# Tuning a nanobody against a DUF424 family protein

The target was a DUF424 family protein from Thermoplasmata: MSGTFYFKEHKHPKETLFAICDSEILGETFRDGDIRITVEESFYGGDLIEEVDLRSVIGSFTIINIVGNRAVDLAIEEGIIDPECVIVIGGVKHAQAVTL

The starting binder was a nanobody (VHH): QVKLEESGGGSVQAGGSLRLSCAASGHTSNIEEMGWFRQVPGKEREGVARIRVRSGRTWYADSVRDRFTISQDNAKNTVYLQMNSLKLEDTAIYYCTLDKADDYYGKIVYRVWGQGTQVTVSS

This is the structural model for those sequences.
């Protein structure tokens, strides 16, 4: 699983949030019936990084928010996301995790 | 949970007017849009009017443009649909809808539906 991702860090006084998406889906909306997700540029549109760089930084967060089949699968491989917590909307995986 | 409560439906003669109201209660944070759909039994639901809560930007189906007006009262989490110059083809069940984002950092938006209110236009 290779390719590029958007990575954006949102720093707050008591938390660090990583927003990650597959590069090819930034700005797109995915829908199933009454549920939709939009991969908003303001939230996910950060640095464009390679897979190896993503793996090196992905473990230092308070909250992680991931959209995209490649990005979610990578996070599962790294042990950050429980596969049972993944949802699929319009064929696209989305997952979140919180660390204490 | 968010709950939608519709009112204002009923029967009216063609050419008349009605005003629908829809109030949102319960967990009303992160509302993005409110609006109205309608459905004739046995047919697909169709969008009627929508309003983006923060900007006030509106959208109308072509069949109701210039006859219907959607408006909001943000202090009361309420939207209104003023329906003027009503026609027989406006007869339907009218559903209020609300699009709500997940709390905090969730980016999922989901649509909540009201119970529906009958509008009947007669000649």
């Amino acid at each position: 699983m290779s390719g590029t991702f958007y990575f954006k860090e949102h720093k707050h006084p008591k938390e660090t949030l990583f927003a990650i998406c597959d590069s090819e889906i930034l700005g797109e909306t995915f829908r199933d019936g009454d549920i939709r997700i939009t991969v908003e540029e303001s939230f996910y549109g950060g640095d464009l990084i390679e897979e190896v760089d993503l793996r090196s930084v992905i473990g230092s967060f308070t909250i992680i928010n991931i959209v995209g089949n490649r990005a979610v699968d990578l996070a599962i491989e790294e042990g950050i996301i429980d596969p049972e917590c993944v949802i699929v909307i319009g064929g696209v995986k989305h997952a979140q995790a919180v660390t204490l | 949970q968010v709950k939608l409560e519709e009112s204002g439906g009923g029967s009216v003669q063609a050419g008349g007017s009605l005003r629908l109201s829809c109030a949102a209660s319960g967990h009303t944070s992160n509302i993005e849009e409110m609006g109205w759909f309608r459905q004739v039994p046995g047919k697909e639901r169709e969008g009627v009017a929508r309003i983006r809560v923060r900007s006030g930007r509106t959208w109308y189906a072509d069949s109701v443009r210039d006859r219907f007006t959607i408006s909001q009262d943000n202090a009361k989490n309420t939207v209104y649909l003023q329906m003027n110059s009503l026609k027989l083809e406006d007869t339907a069940i009218y559903y209020c809808t609300l699009d709500k984002a997940d709390d905090y950092y969730g980016k999922i938006v989901y649509r909540v539906w009201g119970q529906g209110t009958q509008v009947t236009v007669s000649s």

The site centred on a target strand and its adjoining loop, D34 to T38, where the binder's CDR3 paired backbone to backbone. Around it lay the target's helical F43 and Y44, and strands bearing N65, I87, I89, H94 and Q96.

Every structure here was predicted, and every verdict on binding was computed from those structures, not measured. Numbering runs sequentially along each chain, without an antibody scheme. Each variant was made from the best binder so far, called the reference, and compared with it.

## 1. K107→P + I108→F

With K107→P + I108→F in CDR3, computed binding went down sharply. K107 had rested against target I37, F43 and Y44 and formed a salt bridge with E40, while I108 had nestled among target I87, I89 and H94. The variant could not be placed reliably. Proline may have distorted the loop, or phenylalanine crowded its neighbours.

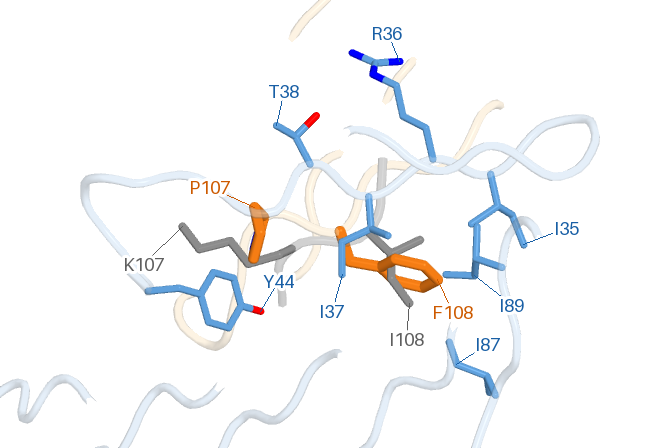
K107→P + I108→F is shown near target I37, Y44, I87 and I89, with old side chains gray, new ones orange and target residues blue. Dashes in these pictures mark polar contacts in a single prediction; a bond that most other predictions lack is treated as absent in the text.

## 2. I108→L + R111→H

The CDR3 pair I108→L + R111→H was predicted to be deleterious. Leucine kept isoleucine's partners and added target I35. Histidine kept the backbone hydrogen bond to target D34 and removed a positive charge near target R31 and R36. Both changes looked harmless, so the contacts did not explain the loss.

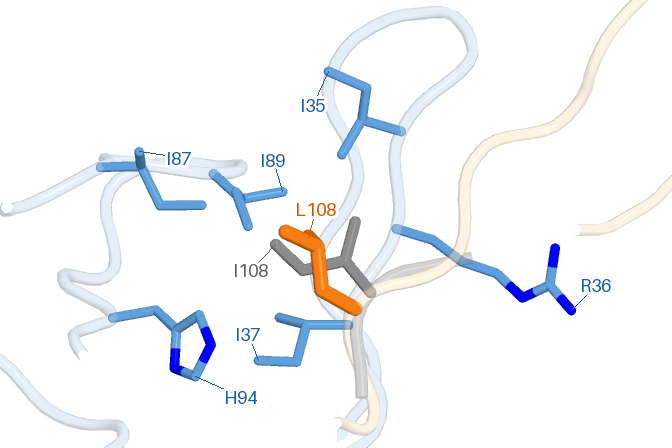
I108→L is shown among target I35, I87, I89 and H94.

## 3. Y105→H + R111→F

Y105→H + R111→F scored far below the reference. In CDR3, Y105 had hydrogen-bonded to target E15 and leaned on L17 and I63, while R111 had lain against target D34. No dependable pose emerged, leaving it unclear whether the smaller ring at 105 or the hydrophobic one at 111 mattered more.

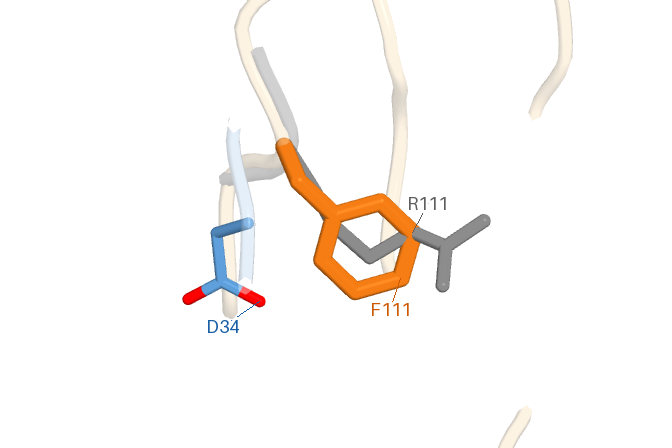
R111→F appears beside target D34, with the variant laid onto the reference pose.

## 4. K107→Q + R111→K

K107→Q + R111→K brought a predicted gain and became the reference. Glutamine stayed against target I37, F43 and Y44 without the salt bridge to E40, suggesting that the bridge was dispensable. K111 kept the backbone bond to target D34 and remained near R36, but no longer near R31. Reduced repulsion may have helped, although removing this charge had not been enough in variant 2.

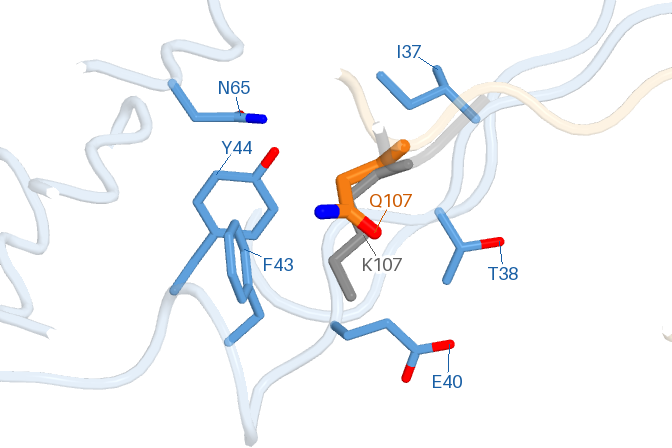
K107→Q is shown with target I37, E40, F43 and Y44.

## 5. Q107→Y + V109→Q

A large predicted loss followed Q107→Y + V109→Q. Q107 had covered the target's I37, F43 and Y44, and V109, also in CDR3, had lain along target R36, their backbones hydrogen-bonded. With no trustworthy pose, we could only suspect that tyrosine was too bulky or that glutamine suited the strand pairing less well.

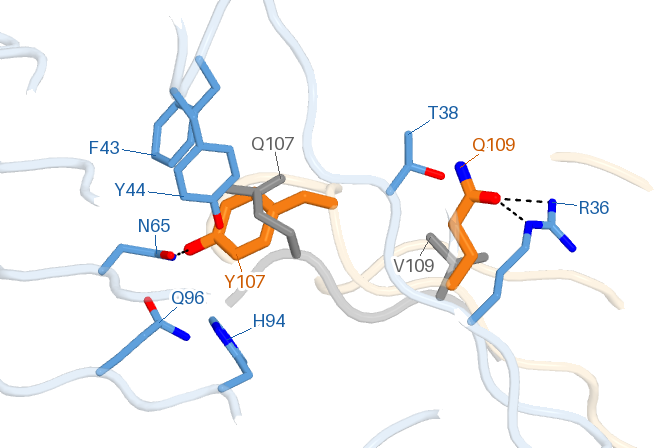
Q107→Y + V109→Q appears near target R36, T38, F43 and Y44.

## 6. Y105→K + V109→K

By the model, Y105→K + V109→K made the nanobody far less likely to bind. In this reference, Y105 had touched target I63 and Q96, and V109 had touched target R36. The variant's position was uncertain, but a lysine beside that arginine could plausibly have been repelled.

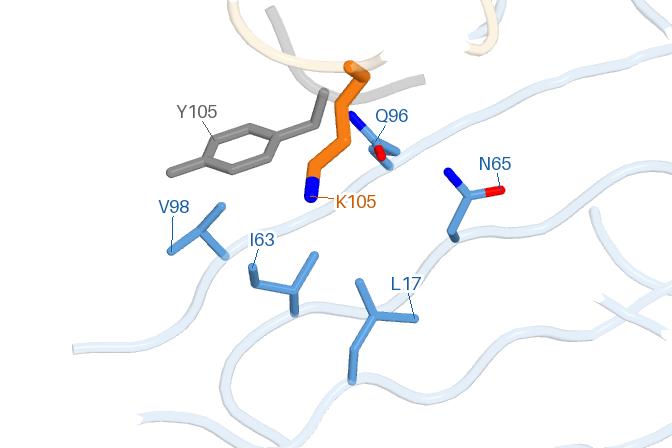
Y105→K is laid onto the reference pose near target L17, I63, N65 and Q96.

## 7. R54→G + Y110→T

Computed binding went up with R54→G + Y110→T, and both mutations were carried forward. Position 54, in CDR2, had no consistent target contact before or after. In CDR3, Y110 had rested on target I35, whereas threonine only grazed D34 and I35.

Elsewhere, binder Q107 gained a backbone hydrogen bond with target T38, and binder I108 lost touch with target I87. A small, strand-favoring threonine may have let the loop settle differently, though its effect was not separated from the glycine's.

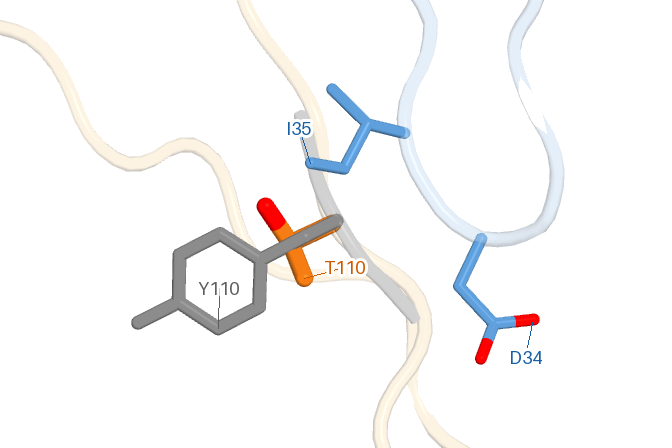
Y110→T is shown beside target D34 and I35.

## 8. Y104→F + Y105→D

The CDR3 mutations Y104→F + Y105→D scored far above the reference, and this variant replaced it. Y104 had only brushed target E15, whereas F104 made a backbone hydrogen bond to target Q96. Y105 had bonded to target E15 and touched L17 and F43. Aspartate instead hydrogen-bonded to target N65 and H94 and sat against H94 and Q96.

This stretch of loop had thus changed partners, probably because a short hydrogen-bond acceptor suited that polar patch, although both mutations may have contributed. Binder I108 regained target I87 while leaving I37 and I89, and binder Q107 lost its bond to target T38.

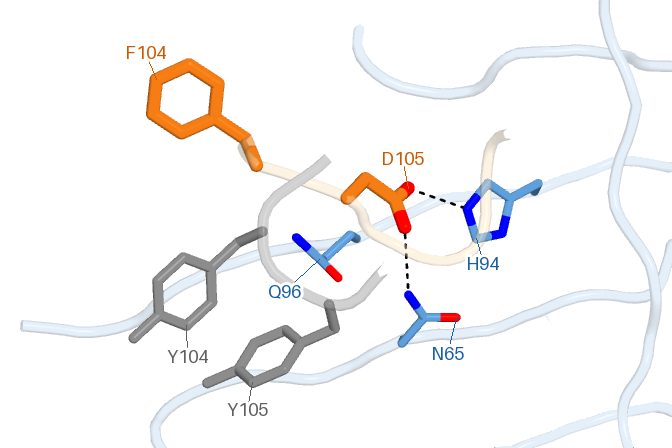
Y104→F + Y105→D appears with target N65, H94 and Q96, the old binder laid onto the new pose.

## 9. D99→L + D105→P

D99→L + D105→P was predicted to be strongly deleterious. In CDR3, D99 had formed a salt bridge with target R36, and D105 had bonded to target N65 and H94. Neither new side chain could supply such interactions, which may be why no convincing pose was found.

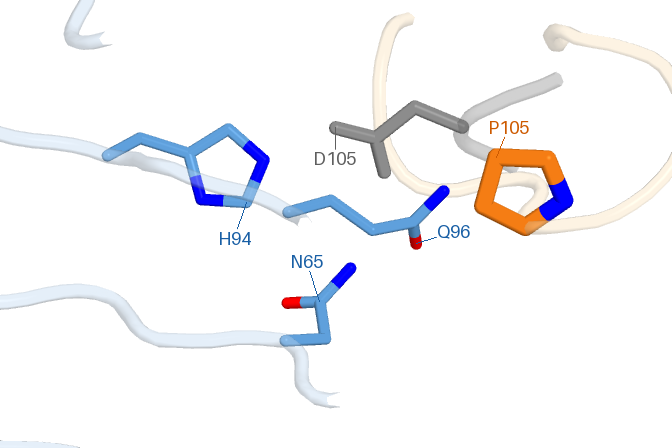
D105→P is laid onto the reference pose beside target N65, H94 and Q96.

## 10. T110→Y + K111→E

For T110→Y + K111→E, computed binding went down steeply. The restored tyrosine again lay on target I35. Glutamate kept the backbone bond and gained a salt bridge with target R31, but put negative charge beside target D34, which lost its hydrogen bond to the binder's framework W113. Disturbing D34 may have outweighed the new bridge, and the tyrosine may have added to the cost.

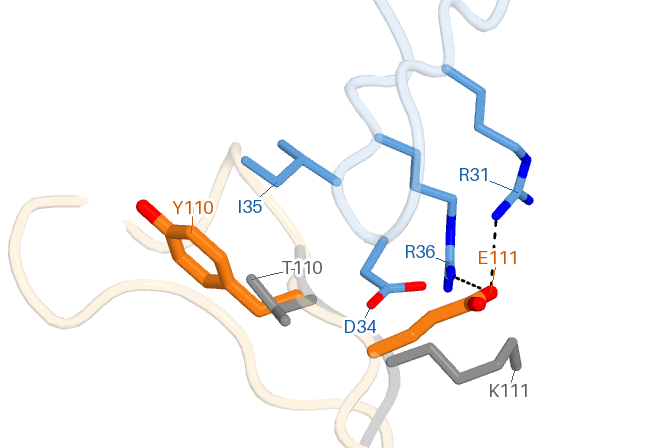
T110→Y + K111→E is shown with target R31, D34, I35 and R36.

## 11. D99→E + V109→F

The variant carrying D99→E + V109→F scored below the reference. The longer acid reached target R31 as well as R36, and phenylalanine preserved valine's backbone bond and packing with target R36. Binder K111 now sat near target R31 instead of R36. An extra salt bridge was evidently no guarantee, and the contacts offered no clear cause for the decline.

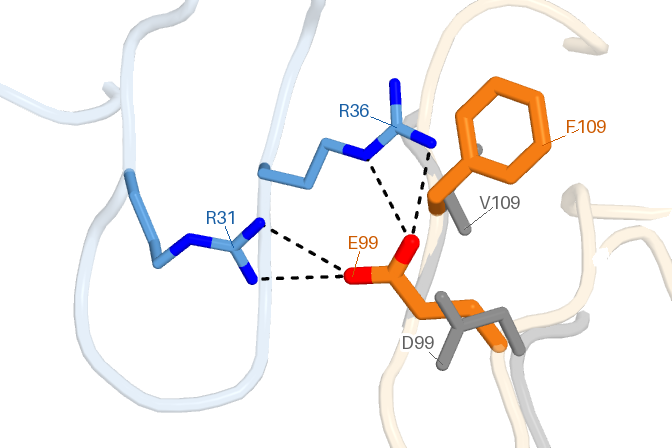
D99→E + V109→F appears beside target R31 and R36.

## 12. D99→Y + T110→F

D99→Y + T110→F produced a large predicted loss. Tyrosine lay against target R36 but gave up the salt bridge, a likely cost even though binder K111 was no longer close to that arginine. Phenylalanine settled on target I35. As in variant 10, an aromatic ring at 110 accompanied a loss without being tested alone.

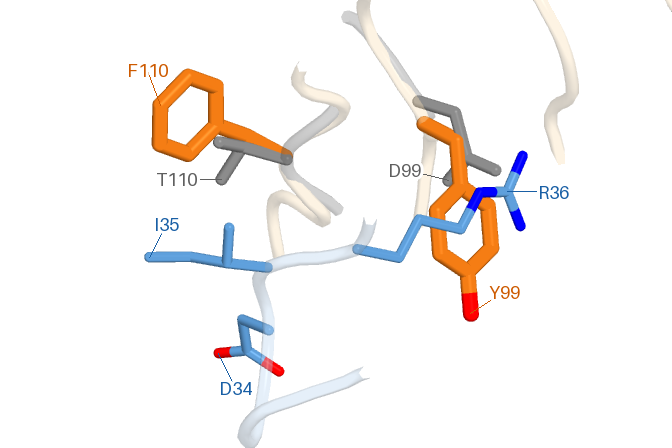
D99→Y + T110→F is shown against target D34, I35 and R36.

## 13. D99→E + D105→N

With D99→E + D105→N, the nanobody was less likely to bind, by the model. Glutamate retained the bridge to target R36. Asparagine retained the hydrogen bonds to target N65 and H94, but no longer packed against H94. These conservative changes suggested that length at 99, charge at 105, or both mattered.

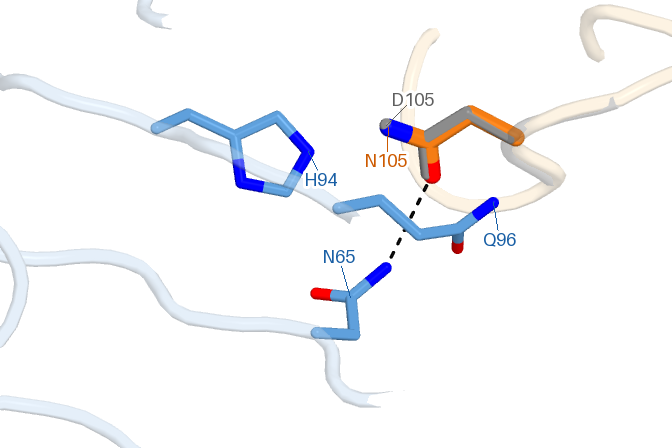
D105→N appears among target N65, H94 and Q96.

## 14. F104→I + D105→W

F104→I + D105→W sent computed binding far down. Isoleucine preserved the backbone bond to target Q96. Tryptophan spread over target I87, H94, A95 and Q96, but lacked the hydrogen bonds to N65 and H94. Broader packing, including renewed contact between binder I108 and target I89, apparently could not replace those polar interactions.

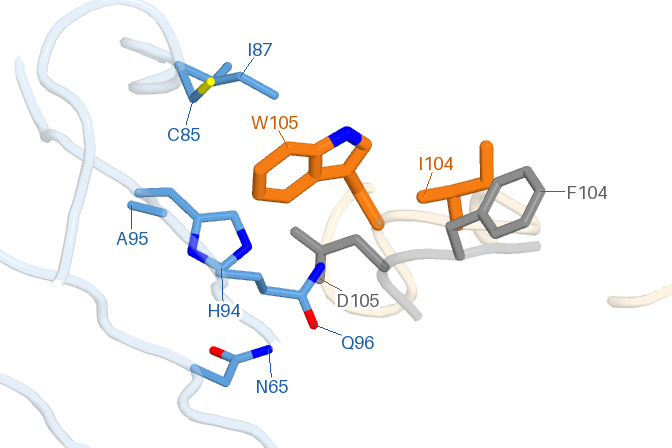
F104→I + D105→W is shown near target N65, I87, H94, A95 and Q96.

## 15. Q107→V + V109→Y

The result of Q107→V + V109→Y was a predicted loss. Valine kept target I37 and F43 and added Y44, while tyrosine maintained the pairing with target R36. Binder E32 also gained a salt bridge to that arginine, and binder I108 reached target I89. Nothing in these contacts accounted for the outcome.

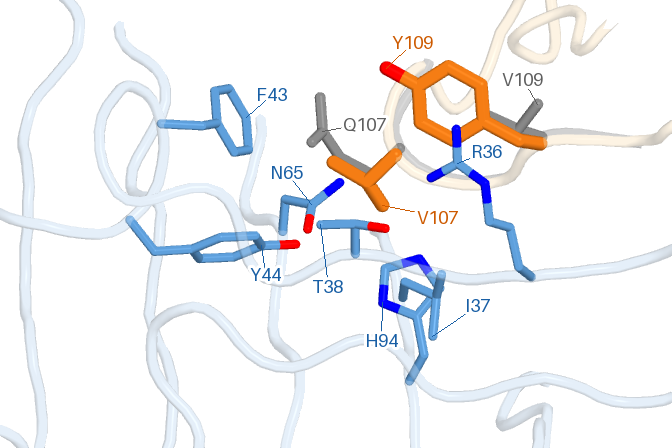
Q107→V + V109→Y appears with target R36, I37, F43 and Y44.

## 16. D105→N + K111→E

D105→N + K111→E scored far below the reference. Asparagine still bonded to target H94, but lost its packing there and its bond to target N65. Glutamate again brought like charge to target D34, and binder W113 again lost its bond to that residue. The echo of variant 10 suggested that an acid was poorly suited to position 111.

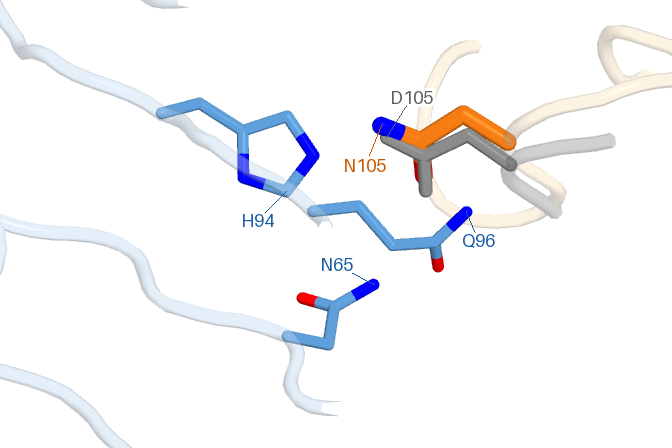
D105→N is shown beside target N65, H94 and Q96.

## What this target wants from a binder

The best design was variant 8, a large predicted gain over the start, with a confidently modelled interface. It carried R54→G + Y104→F + Y105→D + K107→Q + Y110→T + R111→K.

Its sequence was: QVKLEESGGGSVQAGGSLRLSCAASGHTSNIEEMGWFRQVPGKEREGVARIRVGSGRTWYADSVRDRFTISQDNAKNTVYLQMNSLKLEDTAIYYCTLDKADDFDGQIVTKVWGQGTQVTVSS

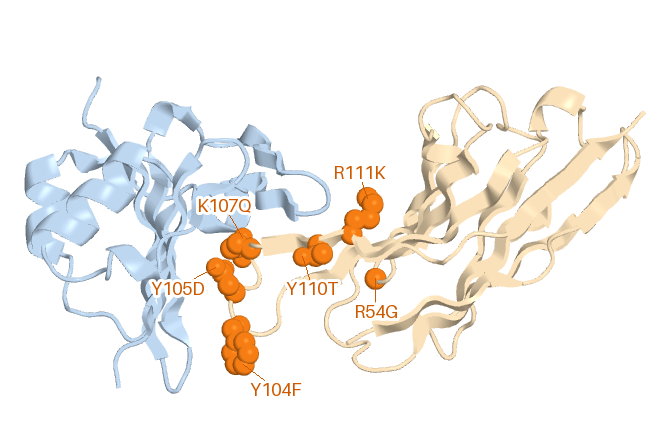
The whole final complex is shown with the target pale blue, the binder pale orange and side chains that differ from the start as orange spheres.

The predictions favored a CDR3 whose backbone paired with target R36 and D34 through V109 and K111, and reached target Q96 through F104. They favored two short acids on the binder: D99 opposite target R36, and D105 at the target's N65, H94 and Q96. Medium-sized side chains supplied packing, Q107 against target I37 and F43, and I108 against target I87 and H94. A small threonine at 110 sufficed, and framework W113 hydrogen-bonded to target D34.

The predictions argued against replacing either aspartate, putting an acid at 111, introducing proline at 105 or 107, or placing aromatic rings at 107 through 110. Because mutations came in pairs, these preferences for single positions remained inferences. Overall, preserving the backbone pairing and its flanking polar bonds served predicted binding better than adding bulk or extra contacts.